Side-chain swaps in a minibinder against a Burkholderiaceae XRE family transcriptional regulator

Target sequence, possibly a single domain of the regulator: MRTADQLESRAGIGIAAIPTAAGTPPALFLPDSLIARCVTFRDACALAWEYRANQALTKQVLAVHADLYPSHSSDYFHREKHNANGKARRDLPAEKIADDERVLGNRAISQYLARRGMLTLMEEVISARTHG

Starting minibinder sequence, 76 residues: LHEILKNLLKYKEGRRWMMNQVERLYEKVMAKGLEPAKEGLRRYIEMLIDAADDLDPDDEDIREFKRRLRRILRRL

In silico complex, binder last:
Amino acid sequence: MRTADQLESRAGIGIAAIPTAAGTPPALFLPDSLIARCVTFRDACALAWEYRANQALTKQVLAVHADLYPSHSSDYFHREKHNANGKARRDLPAEKIADDERVLGNRAISQYLARRGMLTLMEEVISARTHG
Amino acid sequence: LHEILKNLLKYKEGRRWMMNQVERLYEKVMAKGLEPAKEGLRRYIEMLIDAADDLDPDDEDIREFKRRLRRILRRL
């Protein structure tokens, strides 16, 4: 059961703008309202991790089942692009998406990419009209 | 992007989610009447049909999904 202490930790950091998975039933496909908030691929990966069907799943266990190096899996699902030393974290490789989604139990990353693809086509067409 | 779309379309819920995305965008595109926007949507629907063509051709749900997409293409 979620407690007031967990809600208060959200309020102090500013990540409260992103809804948590607390109390949400597992769903293979996430609501469009969550997918639409993803600006980057990294956002979608972090979302997929947050809403993992088995909340007890750890990044170490995910790495074993999806054939990832543990340190790479730590990077893939972190919301921040850069670590404390300023080094860019690794992104999830495209070829690992399907295995990761299978283990995570949702399709948030694929939903993001499908939605992004649609928006990119619209943006390209609008840009072409404006410039030429 | 083909493999991503194919993996979504394997599932009934994925086809439902995707059709909803297409239909919402269709309404916006047709309300504004912009030809470049129609062309963008047309290309995306064609990609969806191509991905669905890799799925079971004997599955009636997949055939219906493609028919709905083709109806949208005709109205664009």

The site on the target comprised a loop bearing Leu28 and Phe29, the nearby helical residue Asp32, and a helical stretch from Arg107 to Arg129. The binder's first helix lay against target Phe29 and the region from Ser110 to Ala114. Its second helix reached from target Phe29 and Asp32 to Met118 and Met122, and its third met the target between Ala114 and Arg129. All structures and binding outcomes here came from computational prediction, and none was measured experimentally. Swaps refer to binder residues, and each variant was built from and compared with the best design so far.

Predicted affinity following p.Leu8Asp/p.Tyr11Ala turned out far lower than that of the starting design. Leu8, in the first helix, had rested against target Phe29, Ser110 and Gln111. Aspartate kept the Phe29 contact and formed a salt bridge to target Arg107 and a hydrogen bond to Ser110. In the adjoining binder loop, alanine gave up nearly all of the tyrosine's contacts with target Leu28, Phe29 and Arg107, a loss that the new polar bonds apparently could not offset.

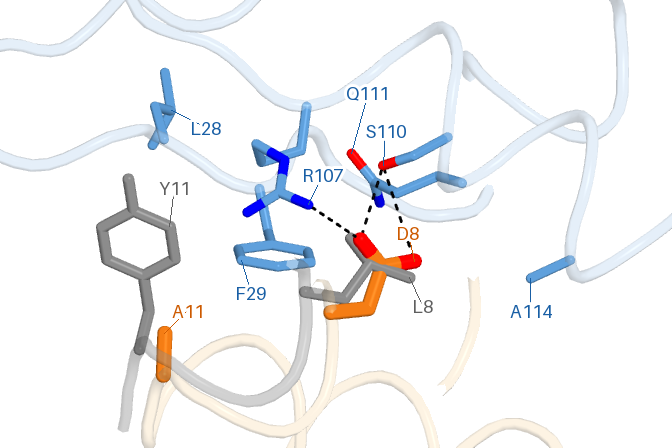
The p.Leu8Asp/p.Tyr11Ala swaps near target Leu28, Phe29, Arg107 and Ser110, with old side chains in gray, new ones in orange and target residues in blue. These views use one predicted model apiece and draw its polar contacts as dashes; the text counts only contacts that most of the models share.

Following p.Tyr11Trp/p.Pro36Ile, modelled binding was reduced. Tryptophan still covered target Leu28 and Phe29 but lost both the packing and the hydrogen bond with Arg107. Isoleucine, in the third helix, added target Val125 and Ile126 to the existing Arg129 contact. The link to Arg107 may have been worth more than this added nonpolar surface, although neither swap was tested alone.

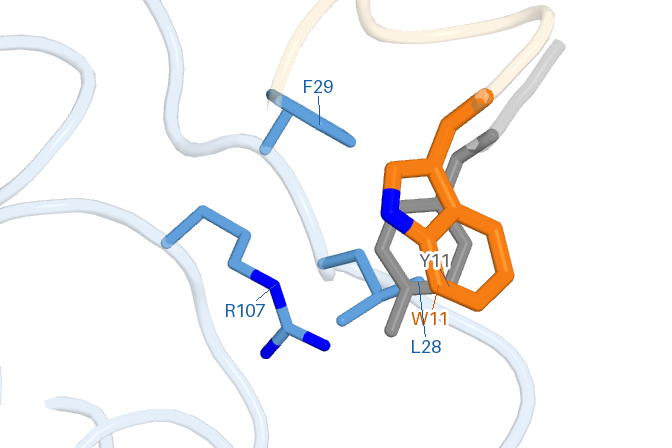
The p.Tyr11Trp swap beside target Leu28, Phe29 and Arg107.

Introducing p.Gln21Arg/p.Met47Ala gave much looser predicted binding. In the second helix, arginine replaced the glutamine's hydrogen bond to target Asp32 with a salt bridge, but it also brought a positive charge close to target Arg115, where repulsion plausibly outweighed the gain. Alanine in the third helix removed only a marginal contact with target Leu121.

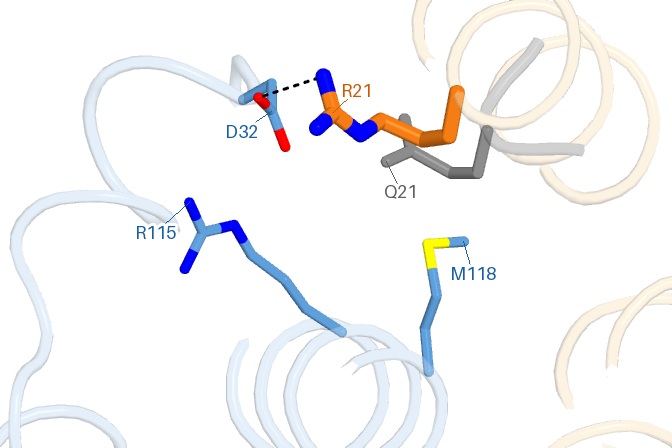
The p.Gln21Arg swap with target Asp32, Arg115 and Met118.

For the binder carrying p.Asn7Gly/p.Leu25Ser, computed association was favored over that of the starting design. Position 7, in the first helix, had no persistent target contact with either residue. Ser25, in the second helix, met target Met118 and Met122 as leucine had, while binder Pro36 lost its contact with target Arg129. The contacts did not explain the gain. Both swaps were carried forward.

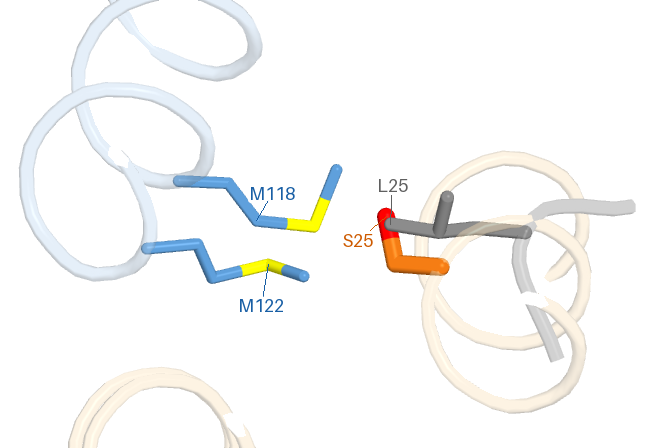
The p.Leu25Ser swap beside target Met118 and Met122.

Carrying p.Ser25Pro/p.Val29His, the binder was predicted to be weaker than the best design so far. Proline lost the serine's contacts with target Met118 and Met122, and histidine, a turn further along, only grazed Met122, as valine had. Proline lacks the backbone amide hydrogen used in helical bonding and may have distorted the second helix.

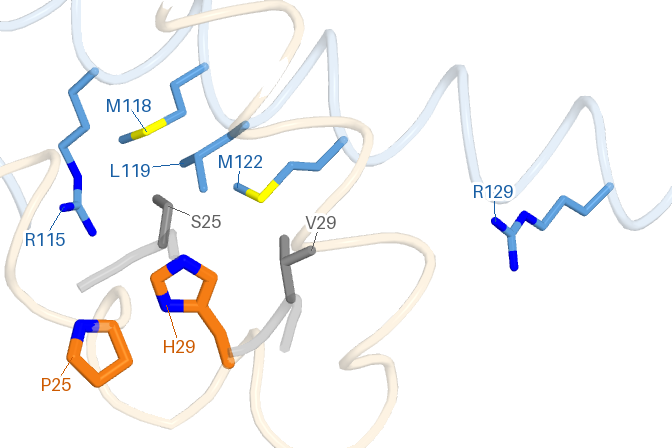
The p.Ser25Pro/p.Val29His swaps near target Met118, Leu119 and Met122.

With p.Glu13Asp/p.Ser25Asp, computed affinity was diminished. The shorter acid at position 13, in the second helix, still touched target Phe29. Asp25 kept target Met118 but lost Met122, while binder Pro36 regained target Arg129. A carboxylate held close to the backbone was probably a poor neighbor for the two nonpolar methionines.

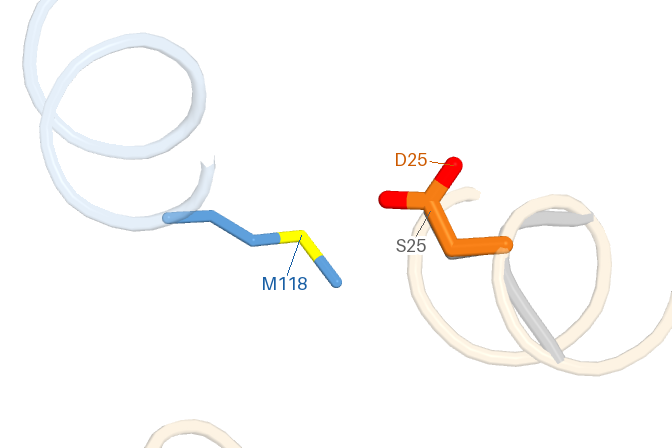
The p.Ser25Asp swap beside target Met118, with the earlier binder superimposed on the new pose.

Predicted affinity after p.Leu8Tyr/p.Tyr44Asn was far lower. The binder could not be placed reliably, so its new contacts were unknown. Previously, Leu8 had fitted against target Phe29, Ser110 and Gln111, while Tyr44, in the third helix, had hydrogen-bonded to the backbone of target Ala114 and lain across Gly117, Met118 and Leu121. Added bulk at position 8, loss of the ring at position 44, or both could have been responsible.

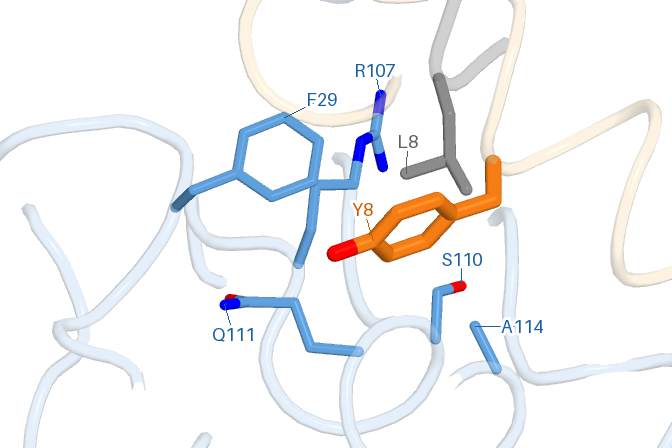
The p.Leu8Tyr swap with target Phe29, Ser110 and Gln111.

Following p.Arg24Tyr/p.Gly40Ser, binding was predicted to be reduced. Tyrosine in the second helix abolished the arginine's salt bridge to target Asp32 and found no lasting partner. Serine in the third helix reached target Leu121, Met122 and Val125, where glycine had only brushed Leu121, but binder Ser25 lost target Met118. The missing charge pair offered one likely explanation.

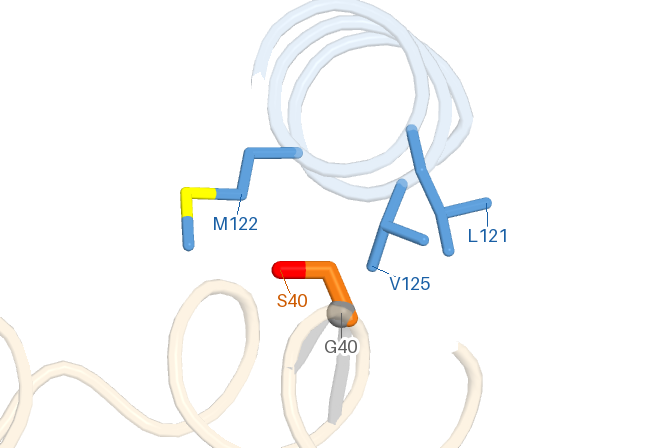
The p.Gly40Ser swap near target Leu121, Met122 and Val125, with the earlier binder overlaid on the new pose.

Introducing p.Leu5Phe/p.Leu8Phe led to much looser modelled binding. Both first-helix positions kept their target partners, Ala114 for position 5 and Phe29, Ser110 and Gln111 for position 8, and further contacts appeared elsewhere. The contacts therefore did not account for the drop, though the rings may have been too bulky for this face of the helix.

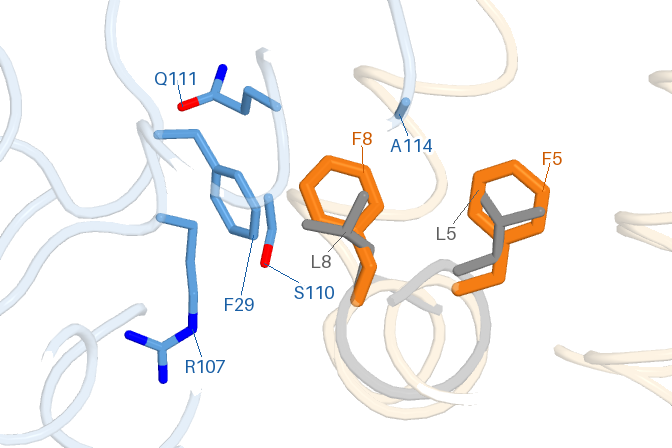
The p.Leu5Phe/p.Leu8Phe swaps near target Phe29, Ser110, Gln111 and Ala114, with the earlier binder superimposed on the new pose.

For the binder carrying p.Trp17Ser/p.Gly40Met, predicted association was strongly disfavored. Trp17, in the second helix, had leaned on target Gln111, whereas serine scarcely reached Gln111 or Asp32. Methionine engaged target Met118, Leu121 and Met122, but binder Gln21 lost its hydrogen bond to target Asp32 and binder Tyr44 lost target Gly117. Removing bulk in one place and adding it in another may have unsettled the fit.

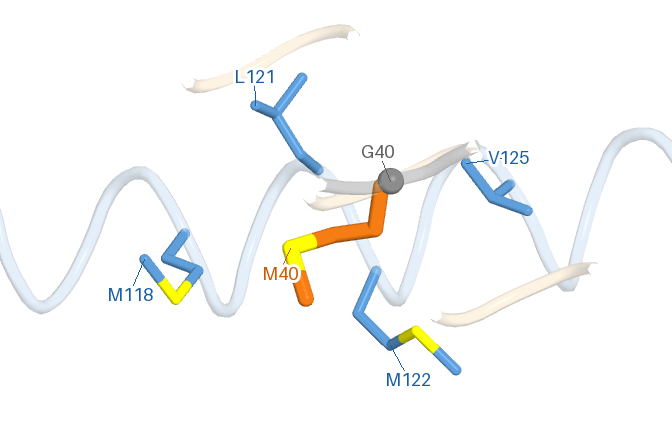
The p.Gly40Met swap near target Met118, Leu121 and Met122, with the earlier binder overlaid on the new pose.

Carrying p.Lys32Asn/p.Tyr44Leu, the design was expected to be a far weaker binder. Position 32, in the second helix, made no stable target contact before or after. Leu44 retained only target Met118, losing Gly117, Leu121 and the hydrogen bond to the Ala114 backbone. Leucine offers neither a flat ring nor a hydroxyl, which made this swap the likelier cause.

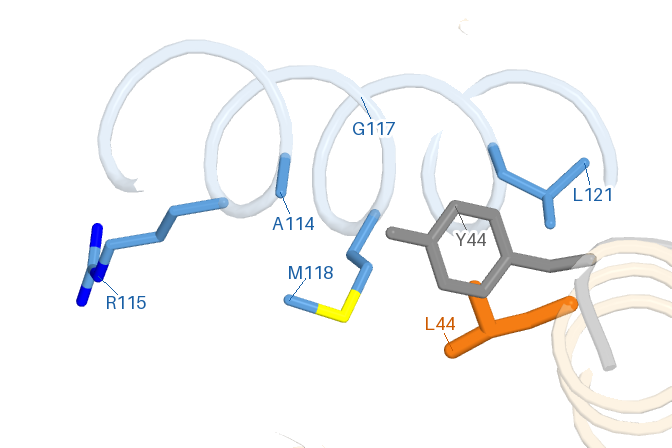
The p.Tyr44Leu swap with target Ala114, Gly117, Met118 and Leu121.

With p.Glu13Asp/p.Met47Ile, predicted affinity was roughly retained. Asp13 stayed against target Phe29, and isoleucine skimmed target Leu121 as methionine had. Both conservative swaps appeared tolerated, which pointed to Asp25 as the cause of the earlier decline with p.Glu13Asp/p.Ser25Asp. Neither was carried forward.

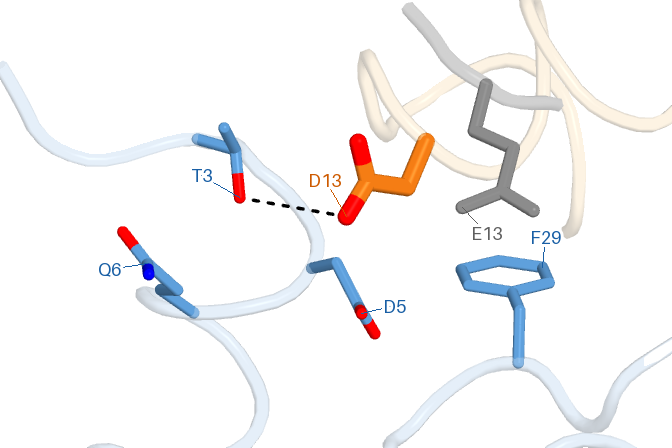
The p.Glu13Asp swap near target Thr3, Asp5, Gln6 and Phe29.

Computed affinity following p.Ile4Thr/p.Gln21Leu turned out higher. Threonine, in the first helix, kept target Ser110 but lost Leu113. Leucine traded the hydrogen bond to target Asp32 for packing against Arg115 and Met118, while binder Trp17 came into contact with target Asp32. A nonpolar residue may have suited the methionine and the aliphatic stem of the arginine, although the two swaps were not separated. Both were carried forward.

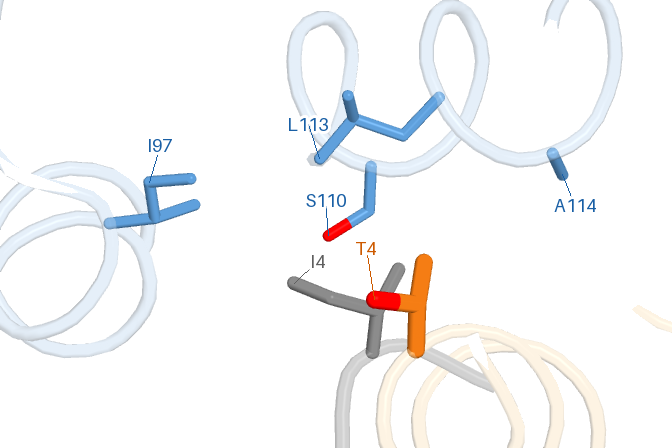
The p.Ile4Thr swap with target Ser110, Leu113 and Ala114.

Following p.Leu1Phe/p.Ser25Ala, modelled binding was essentially unaltered. At the binder's amino terminus, phenylalanine settled against target Ala114 and Gly117, which leucine had only grazed. Alanine kept the serine's contact with target Met118, and binder Leu41 gained target Met118 and Met122, while binder Trp17 lost target Asp32. The extra packing brought no evident net benefit, and the swaps were not kept.

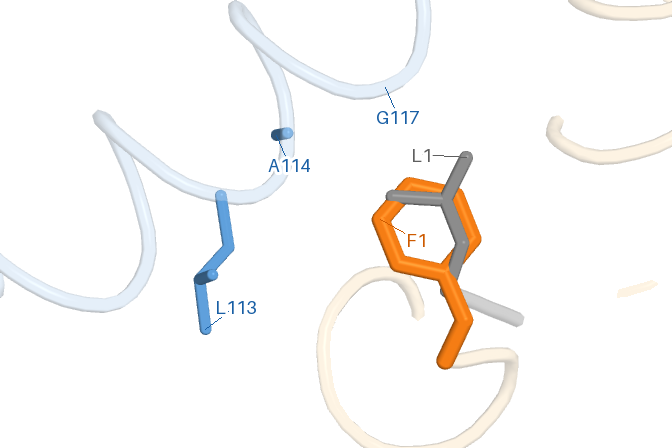
The p.Leu1Phe swap beside target Leu113, Ala114 and Gly117.

Introducing p.Glu13Leu/p.Trp17Glu produced much looser predicted binding. No reliable arrangement of the complex emerged. Beforehand, binder Glu13 had touched target Phe29, and binder Trp17 had covered target Asp32, Ile35 and Gln111. Replacing that broad ring with an acid near Asp32 could have both removed packing and added repulsion.

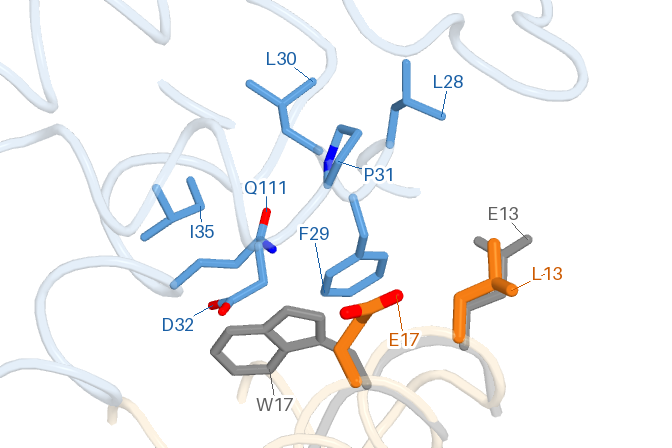
The p.Glu13Leu/p.Trp17Glu swaps with target Phe29, Asp32, Ile35 and Gln111.

For the binder carrying p.Leu1Phe/p.Tyr44Asp, computed association was strongly disfavored. Phe1 contacted target Ala114, Gly117 and Met118, while Asp44 kept target Met118 but lost Gly117 and the hydrogen bond to the Ala114 backbone. Because p.Leu1Phe had been tolerated in another pairing, the loss probably arose from exchanging the tyrosine for a short, charged side chain on a nonpolar surface.

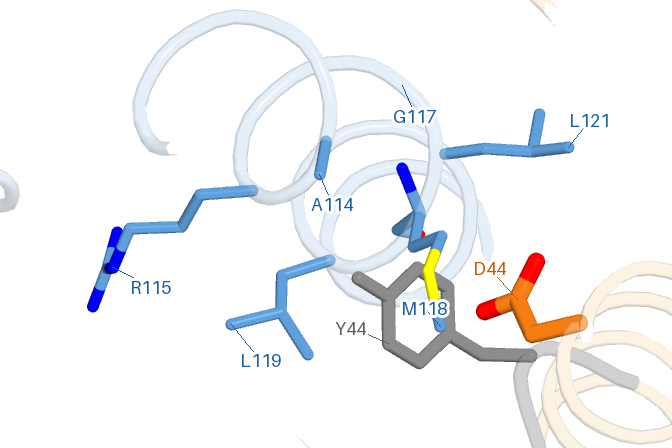
The p.Tyr44Asp swap near target Ala114, Gly117, Met118 and Leu121.

Carrying p.Leu8Thr/p.Ser25Lys, the binder was predicted to be stronger than the best design so far. Threonine kept only target Phe29, and binder Tyr11 lost its hydrogen bond to target Arg107. However, binder Thr4 gained target Leu113 and Ala114, and binder Trp17 formed a hydrogen bond to target Asp32. Lysine reached target Met122 as well as Met118, presumably through its long aliphatic stem. That reach, or closer seating of the first helix around a smaller residue, could explain the gain. Both swaps were carried forward.

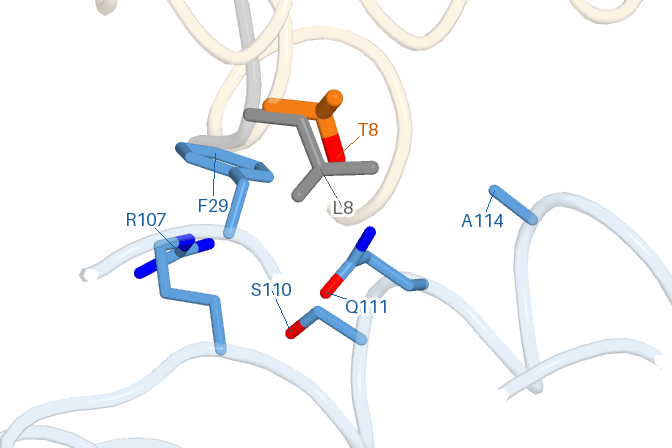
The p.Leu8Thr swap with target Phe29, Arg107, Ser110 and Gln111.

With p.Met18Tyr/p.Arg24Ile, predicted affinity was sharply diminished. The binder's placement was too uncertain to assign new contacts. In the second helix, Met18 had lightly touched target Ala114, and Arg24 had formed a salt bridge with target Asp32. Isoleucine could not supply that charge pair, consistent with the earlier decline when Arg24 was replaced, although the bulkier tyrosine may also have interfered.

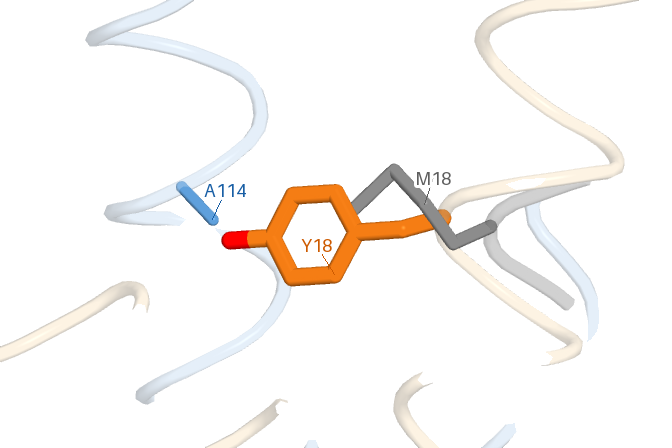
The p.Met18Tyr swap beside target Ala114.

The best design overall carried p.Ile4Thr/p.Asn7Gly/p.Leu8Thr/p.Gln21Leu/p.Leu25Lys relative to the start. It was predicted to bind far better than the starting design, and its interface was modelled with confidence.

Final sequence: LHETLKGTLKYKEGRRWMMNLVERKYEKVMAKGLEPAKEGLRRYIEMLIDAADDLDPDDEDIREFKRRLRRILRRL

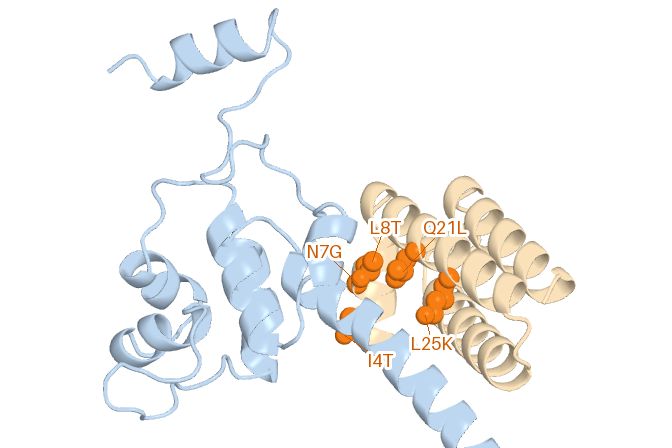
The whole final complex, with the target in pale blue, the binder in pale orange and side chains that differ from the start as orange spheres.

Because swaps came in pairs, preferences at single positions remained inferences. The predictions favored keeping three aromatic binder residues: Tyr11 against target Leu28, Phe29 and Arg107; Trp17 against target Asp32, Gln111 and Ala114; and Tyr44 across target Gly117, Met118 and Leu121, with a hydrogen bond to the Ala114 backbone. They also favored a positive charge at binder position 24, paired with target Asp32. Around these, the favored design had compact threonines at positions 4 and 8, a nonpolar leucine at 21 beside target Arg115 and Met118, and lysine at 25 along target Met118 and Met122, where serine and alanine were also accommodated. Binder Pro36, Glu39 and Arg43 covered the end of the site, from target Leu121 to Arg129.

The predictions disfavored variants with an aromatic ring or aspartate at binder position 8, a positive charge at 21, proline or aspartate at 25, or a residue larger than glycine at 40. Added contacts alone were a poor guide to predicted affinity, and no variant that replaced binder Tyr11, Trp17, Arg24 or Tyr44 made up the loss elsewhere.